# Reshaping a nanobody against glutamyl-tRNA amidotransferase

We began with a nanobody that rested all three CDR loops on a gammaproteobacterial glutamyl-tRNA amidotransferase, with CDR3 doing most of the touching.

Starting nanobody: QVQLVESGGGLVQPGGSLRLSCAASGFTSSKAALGWFRQDPGKEREFVAALIWSGGSVAYADSVKGRFTISRDNAKNTLYLQMNNPKPEDTAVYYCARGHRYGLPGQVRFINYWGQGTQVTVSS

Target: MNKFFDNFYNFAGFGPAIKSKQPTVEALNFFESKLPAHLSEYWQEYGFCGWGKGIFWTVNPDDYKDILTQWLSGTSFEQRELDGIDKYYVIGRSAFGRLFIWGETSGQSIKIDTNFGMLLPADETKKLKERGQERTIDLFFAVKTKDDMEEEDLDENPLFDRAMAKLGPLEADEMYGFVPALALGGAPQLENLQKVKVIEHLSFLADLGEKTVMADIVAMSNALHK

This is the structural model for those sequences.
Amino acid sequence: MNKFFDNFYNFAGFGPAIKSKQPTVEALNFFESKLPAHLSEYWQEYGFCGWGKGIFWTVNPDDYKDILTQWLSGTSFEQRELDGIDKYYVIGRSAFGRLFIWGETSGQSIKIDTNFGMLLPADETKKLKERGQERTIDLFFAVKTKDDMEEEDLDENPLFDRAMAKLGPLEADEMYGFVPALALGGAPQLENLQKVKVIEHLSFLADLGEKTVMADIVAMSNALHK
Amino acid sequence: QVQLVESGGGLVQPGGSLRLSCAASGFTSSKAALGWFRQDPGKEREFVAALIWSGGSVAYADSVKGRFTISRDNAKNTLYLQMNNPKPEDTAVYYCARGHRYGLPGQVRFINYWGQGTQVTVSS
């Protein structure tokens, strides 16, 4: 275990892996030229699996390709794929449906808060060129915290442990979803959480309203600087 | 106890600049959305700008993009709004606001705390 993944596994306390599914040879071959080799090594060692008792999941990007298309539709990221500038993959997700997106040219460049249609860009194109893809994916894991995965209720209290106590632990194909959905007037409260099938729920959320692409505070500051 | 205290309002010339401050205290989470709304007499509060305290994500109303900048100082727990090139239509009471992260796009139903407001007047 290299020191970057050791930080994720031990220091941040995401280990051990749970509900592991070994990658197929087909998946490994398909992603060999598209994603960092270290990511494939982590898949081979731990599987596609849950971390931190299921607060975070490393996923097979192929399972998420269709919902990612839905979530990027109508955004500048869709156009970047059409123009051949980048290609996007879901490499992880939280228990609450936050998506972590890898771009072939931009690294970990997008997070999606699916509960309210918020796309959070963090373009790593410069860092990817300077550090290479293997160091960039290792840093992706090394800097993760359980707080990055956590959802809070309206009183600013964390939901994950309470959701798990009330609803039981997640399987690999499940998430804690708000019902009714926030875009339909629901509230982010424990009483509104249910265990739902992750792909079906994320697809449903993608159709509920306009997606908002947020600005990066550094990028906005640079744009206004003269 | 949660408090939001605005300061820095006043009279400004068109094309000048003004910086609003919001001192925030009593909060337990860094994941909240903090931002600015403004209100003309007899109208609804209008979203101006917001950020996620622990992240780099920001949102601006179209009417202020390129002119206003939201920022924060973690050490002082203070939110700022830098108002460059203000126009007469920017005249309003400006409120500091805090709520759930899903309030970042300006969704009032996710706002839990409001400041007292500070008047900004852009002279013609």

Numbering runs sequentially along each chain, without an antibody scheme. The binder's CDR3 covered a hydrophobic patch formed by target F116, M118 and M214. CDR1 faced an acidic stretch around target E152, while CDR2 paired backbone to backbone with target A215 and I217.

Every structure and every effect on binding here was computed, not measured. Each variant was built from and compared with the best design so far, the reference.

## H100V and Y102W

H100V with Y102W likely made the nanobody a far looser binder. Both original side chains had hydrogen-bonded to target E151, and neither replacement did. Valine kept only target L154, tryptophan kept only target F116, and the pose shifted. The starting design remained the reference.

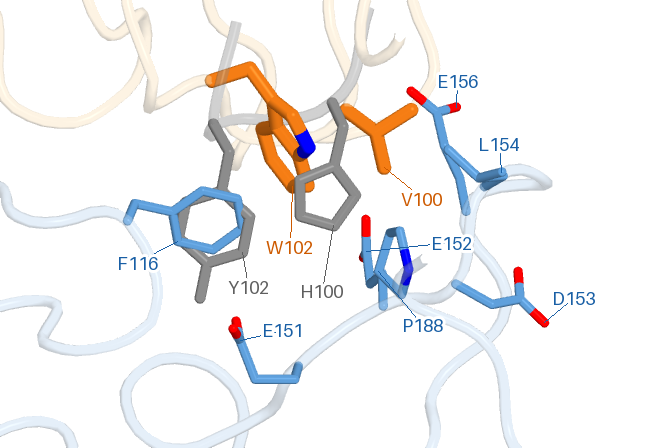
H100V and Y102W near target F116, E151 and L154, with old side chains gray, new ones orange and target residues blue. Dashes in these pictures mark polar contacts in a single prediction; only those that persist from model to model count as bonds in the text.

## L51S and L104I

The L51S, L104I variant showed much poorer predicted binding. Binder L104 had rested against target M118 and M214, while L51 had no steady partner. The variant could not be placed reliably, so the contacts left the cause open.

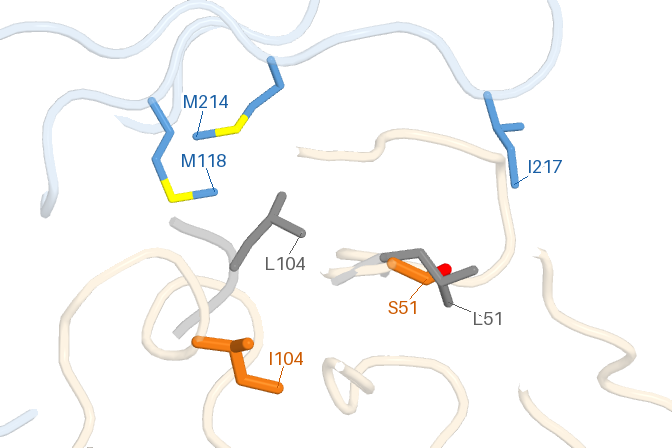
L51S and L104I, laid onto the earlier pose, near target M118, M214 and I217.

## S57Y and P105R

For S57Y with P105R, the call was that predicted binding went up. The serine had only grazed the target, but tyrosine lay against target L120, P121, M214 and D216 and hydrogen-bonded to P121's backbone. Arginine kept proline's contacts with both target methionines and added hydrogen bonds to target T212 and the backbones of F116 and E210.

Longer reach plausibly helped, although binder Y102 lost its bond to target N115. Both changes were carried forward.

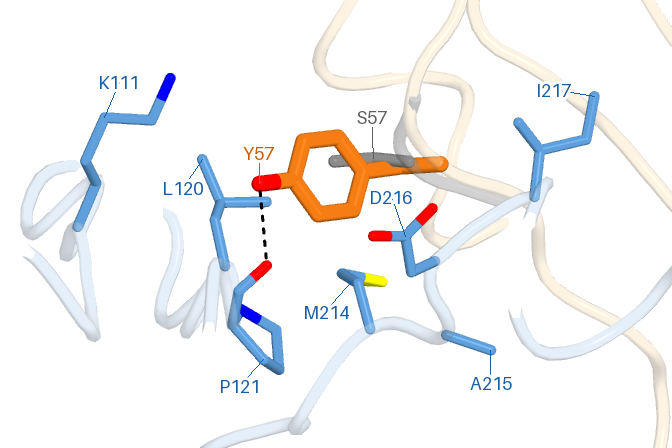
S57Y near target L120, P121, M214 and D216.

## Y57V, A59D, R105Y and R109I

With Y57V, A59D, R105Y and R109I, predicted affinity decreased sharply, and no dependable pose emerged. Both newly installed side chains were gone, as was binder R109, which had hydrogen-bonded to the backbones of target L182 and G186. An isoleucine side chain cannot make such bonds.

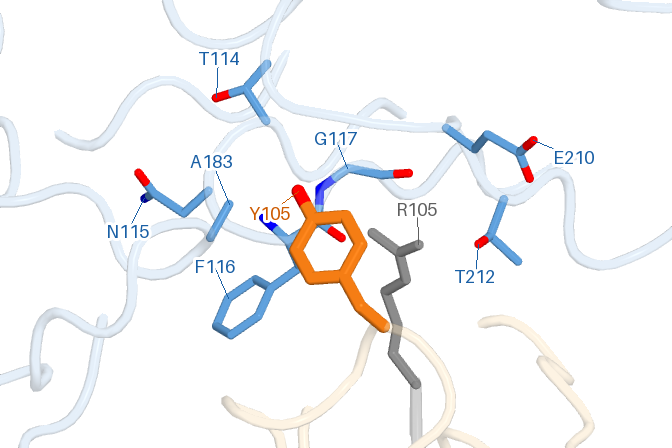
R105Y near target F116, E210 and T212.

## Y57R, V58I, G99D and F110H

Y57R, V58I, G99D and F110H were predicted to make a far looser binder, whose placement was uncertain. In the reference, binder F110 had nestled against target F116, L154 and P188. Trading that ring and Y57's for more polar groups may have been costly.

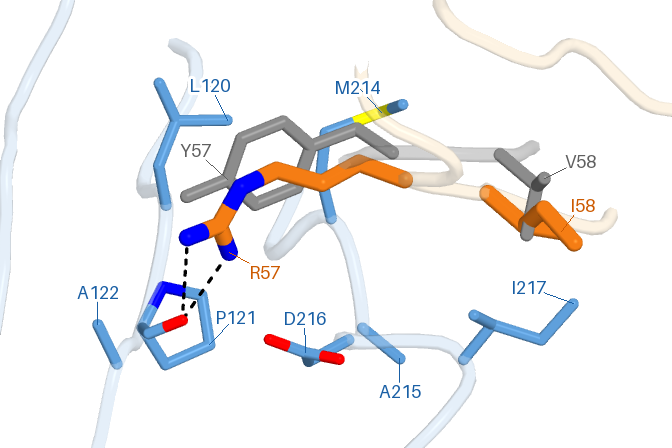
Y57R and V58I near target L120, M214 and I217.

## I52L, G55D, V58G and A59W

The I52L, G55D, V58G, A59W variant showed better modelled binding. Tryptophan covered target T212 and M214, where alanine had scarcely reached M214. Glycine gave up valine's packing but kept the backbone bond to target A215. Binder L52 only brushed target M118, and D55 found no steady partner.

The broad indole ring was a plausible contributor, though never tried alone. All four changes entered the reference.

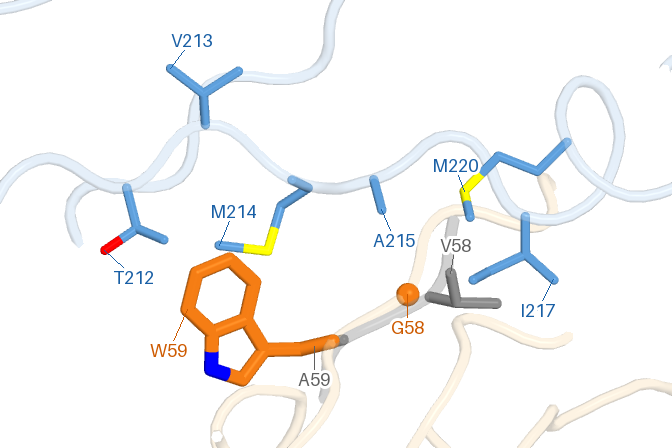
V58G and A59W near target T212, M214 and A215.

## K31N, G58D, Q107L and R109K

For K31N, G58D, Q107L and R109K, predicted binding was down. Neutral asparagine lost the salt bridge that binder K31 made with target D147 in the reference. Lysine at 109 bonded to target L182's backbone but missed G186, perhaps for want of arginine's forked tip. The other two positions kept their contacts.

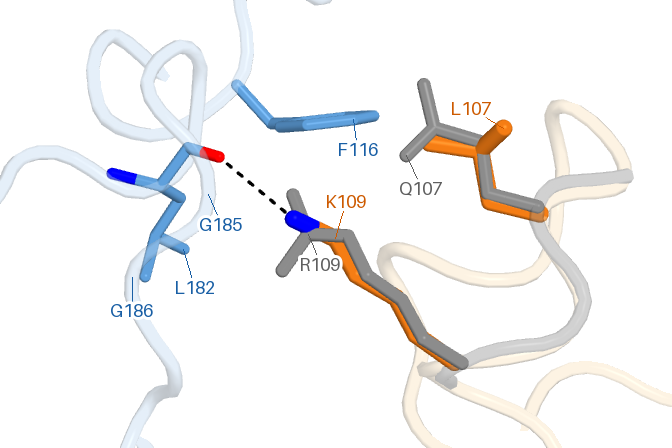
R109K and Q107L near target F116, L182 and G186.

## H100R and L104G

The H100R, L104G variant's computed affinity decreased greatly, and the nanobody adopted a different pose. Arginine formed a salt bridge with target E151, but abandoned histidine's packing against target L154 and P188 and approached the target's positively charged R98. Glycine lost leucine's hold on both target methionines.

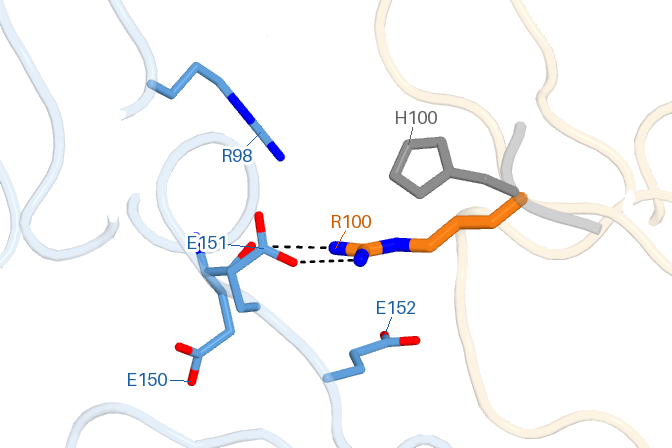
H100R near target R98, E150, E151 and E152, with the old binder laid onto the new pose.

## K31H, G58W, R101Y and R109T

K31H, G58W, R101Y and R109T likely made a much looser binder. They removed the positive charges paired with target D147 and D113, along with the arginine that gripped target L182 and G186. Without a trustworthy pose, we could not apportion the loss.

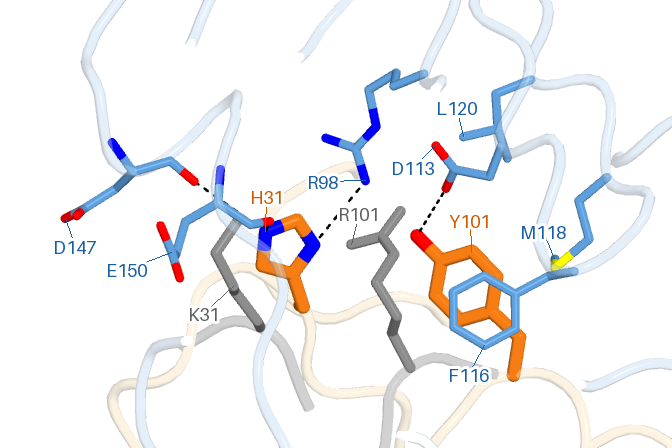
K31H and R101Y near target R98, D113 and D147.

## R101P and Y102D

The R101P, Y102D variant showed far poorer predicted binding. Proline lost the salt bridge to target D113. Aspartate lost tyrosine's hydrogen bond to target E151 and its packing against target N115, M118 and L182. The pose shifted, leaving both new residues touching only target F116.

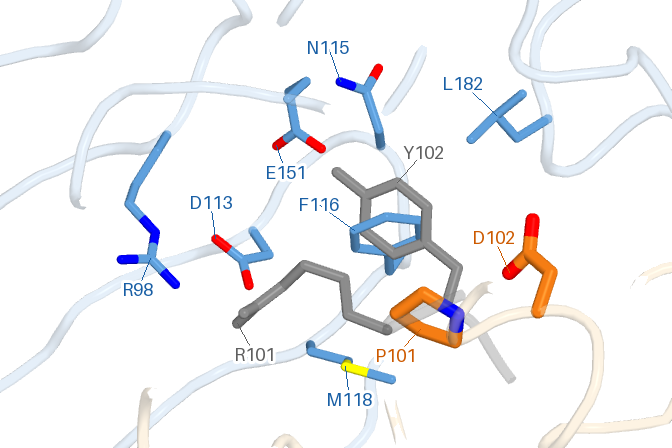
R101P and Y102D near target D113, F116 and E151.

## S29T and Y102S

For S29T with Y102S, the computed call was that binding went steeply down. Threonine lost the hydrogen bond to target E152, and serine at 102 merely skimmed target F116 and P188. A hydroxyl without the ring apparently could not fill tyrosine's site. Binder L104 and R105 also let go of target M214.

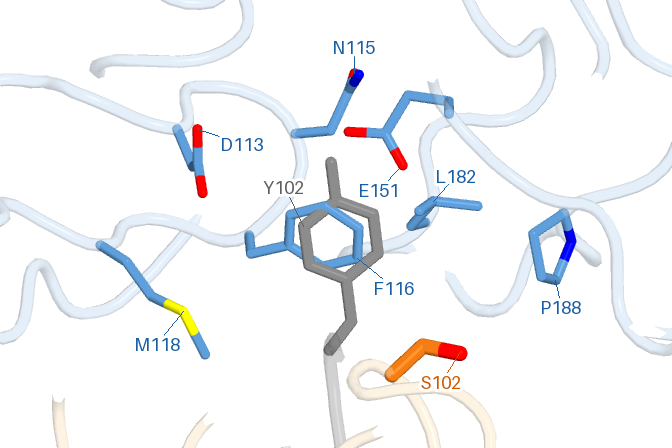
Y102S near target F116, M118, E151 and P188.

## A32G, H100N, R105F and G106R

With A32G, H100N, R105F and G106R, expected affinity decreased markedly, and the pose moved. Asparagine hardly reached histidine's partners, target L154 and P188. Phenylalanine touched target M118 and T212 but lacked arginine's hydrogen bonds. A new bond from binder R106 to target F116's backbone did not compensate, and position 32 still made no steady contact.

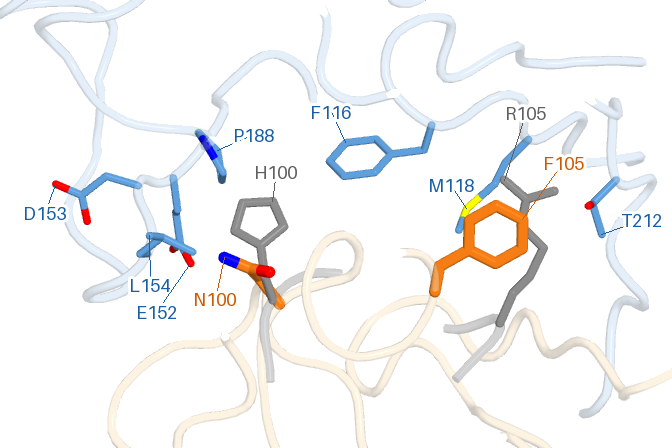
R105F and H100N near target M118, L154, P188 and T212.

## K31H, R98K, G103A and L104V

K31H, R98K, G103A and L104V were predicted to make a tighter binder. Histidine exchanged lysine's salt bridge to target D147 for a side-chain hydrogen bond and added packing against target E150. Neighbouring binder S30 also gained a bond to D147.

Binder K98 preserved the salt bridge to target E156, V104 kept both target methionines, and A103 had no steady contact. A closer CDR1 fit may explain the gain, though no change was isolated. All four were carried forward.

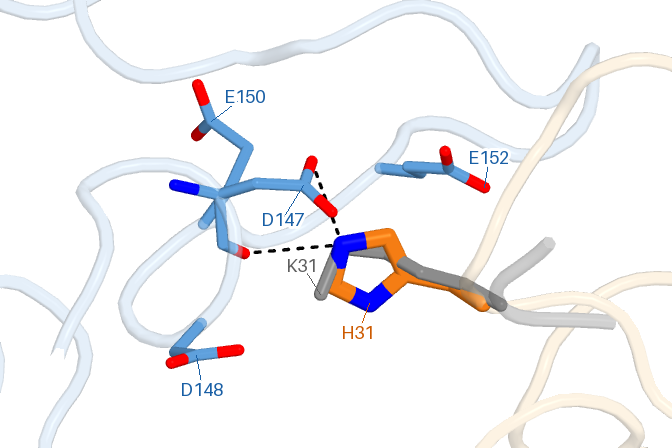
K31H near target D147, E150 and E152.

## G56I, R101D, R109N and F110M

The G56I, R101D, R109N, F110M variant showed poorer modelled binding. Isoleucine added packing against target D216 and V218. However, aspartate forfeited the salt bridge to target D113 and brought negative charge near target E151. Asparagine at 109 made no steady contact, and methionine lost target L154.

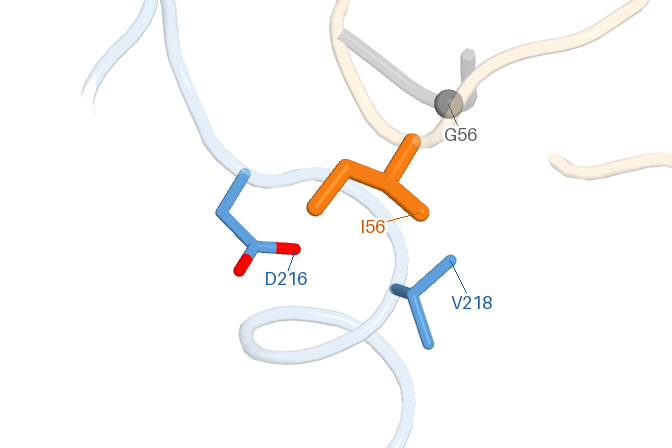
G56I near target D216 and V218.

## G58S, W59L, R105A and R109Y

For G58S, W59L, R105A and R109Y, predicted binding was down. Serine and leucine kept their predecessors' partners, which pointed suspicion at the missing arginines. Alanine retained only target F116, while tyrosine made neither of R109's bonds to the target backbone.

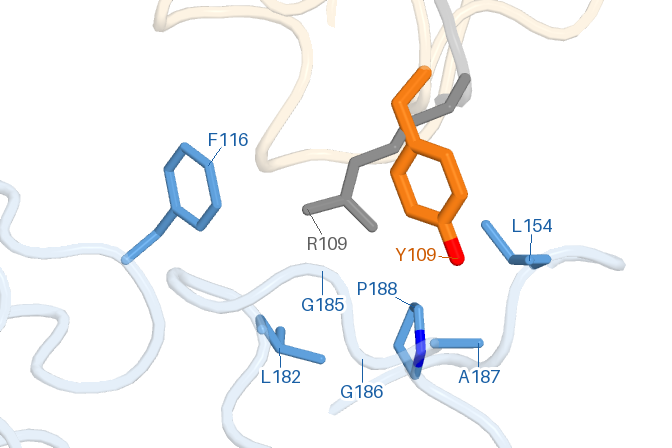
R109Y near target L154, L182 and G186.

## S30R, Y102F, V104G and F110N

With S30R, Y102F, V104G and F110N, predicted affinity decreased sharply. Arginine gained a salt bridge to target D147, but CDR3's packing thinned. Phenylalanine, lacking the hydroxyl that bonded to target E151, kept only target F116. Glycine lost both target methionines, and asparagine just grazed F116.

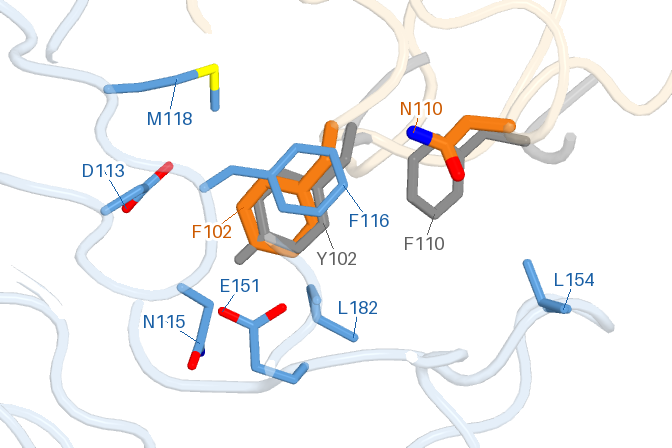
Y102F and F110N near target F116, M118, E151 and L154.

## What the predictions favored

The best design combined K31H, I52L, G55D, S57Y, V58G, A59W, R98K, G103A, L104V and P105R. It was predicted to bind far better than the start, with a confidently modelled interface.

Final nanobody: QVQLVESGGGLVQPGGSLRLSCAASGFTSSHAALGWFRQDPGKEREFVAALLWSDGYGWYADSVKGRFTISRDNAKNTLYLQMNNPKPEDTAVYYCAKGHRYAVRGQVRFINYWGQGTQVTVSS

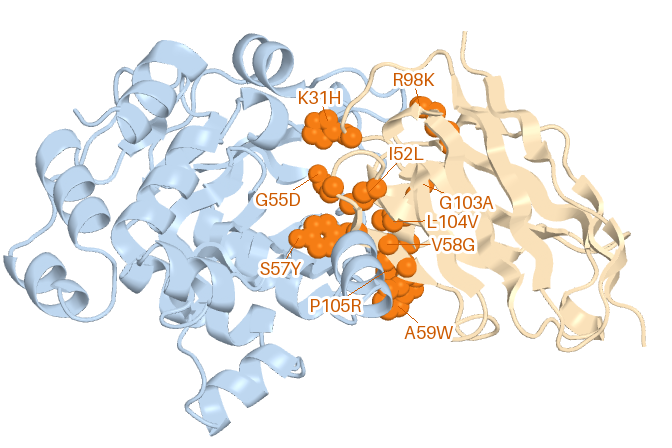
The final complex, with the target pale blue, the binder pale orange and side chains that differ from the start as orange spheres.

So what did this target want? Changes always came in groups, so each preference is an inference. The predictions favored a CDR3 that covered target F116, M118, L154 and M214, using histidine at binder position 100, tyrosine at 102, leucine or valine at 104 and phenylalanine at 110. Around that core they favored arginines: binder R101 for target D113, R105 for target T212, and R109 for the target backbone at L182 and G186.

In CDR2, they favored aromatics at 57 and 59 against target M214, with backbone pairing at 56 and 58. The target's acidic stretch suited hydrogen-bond donors at binder positions 29 to 31 and a positive charge at 98.

They argued against replacing binder H100 or Y102, even swapping that tyrosine for another aromatic, and against glycine at 104, a polar residue at 110, acids at 101 or 102, or giving up any of those three arginines.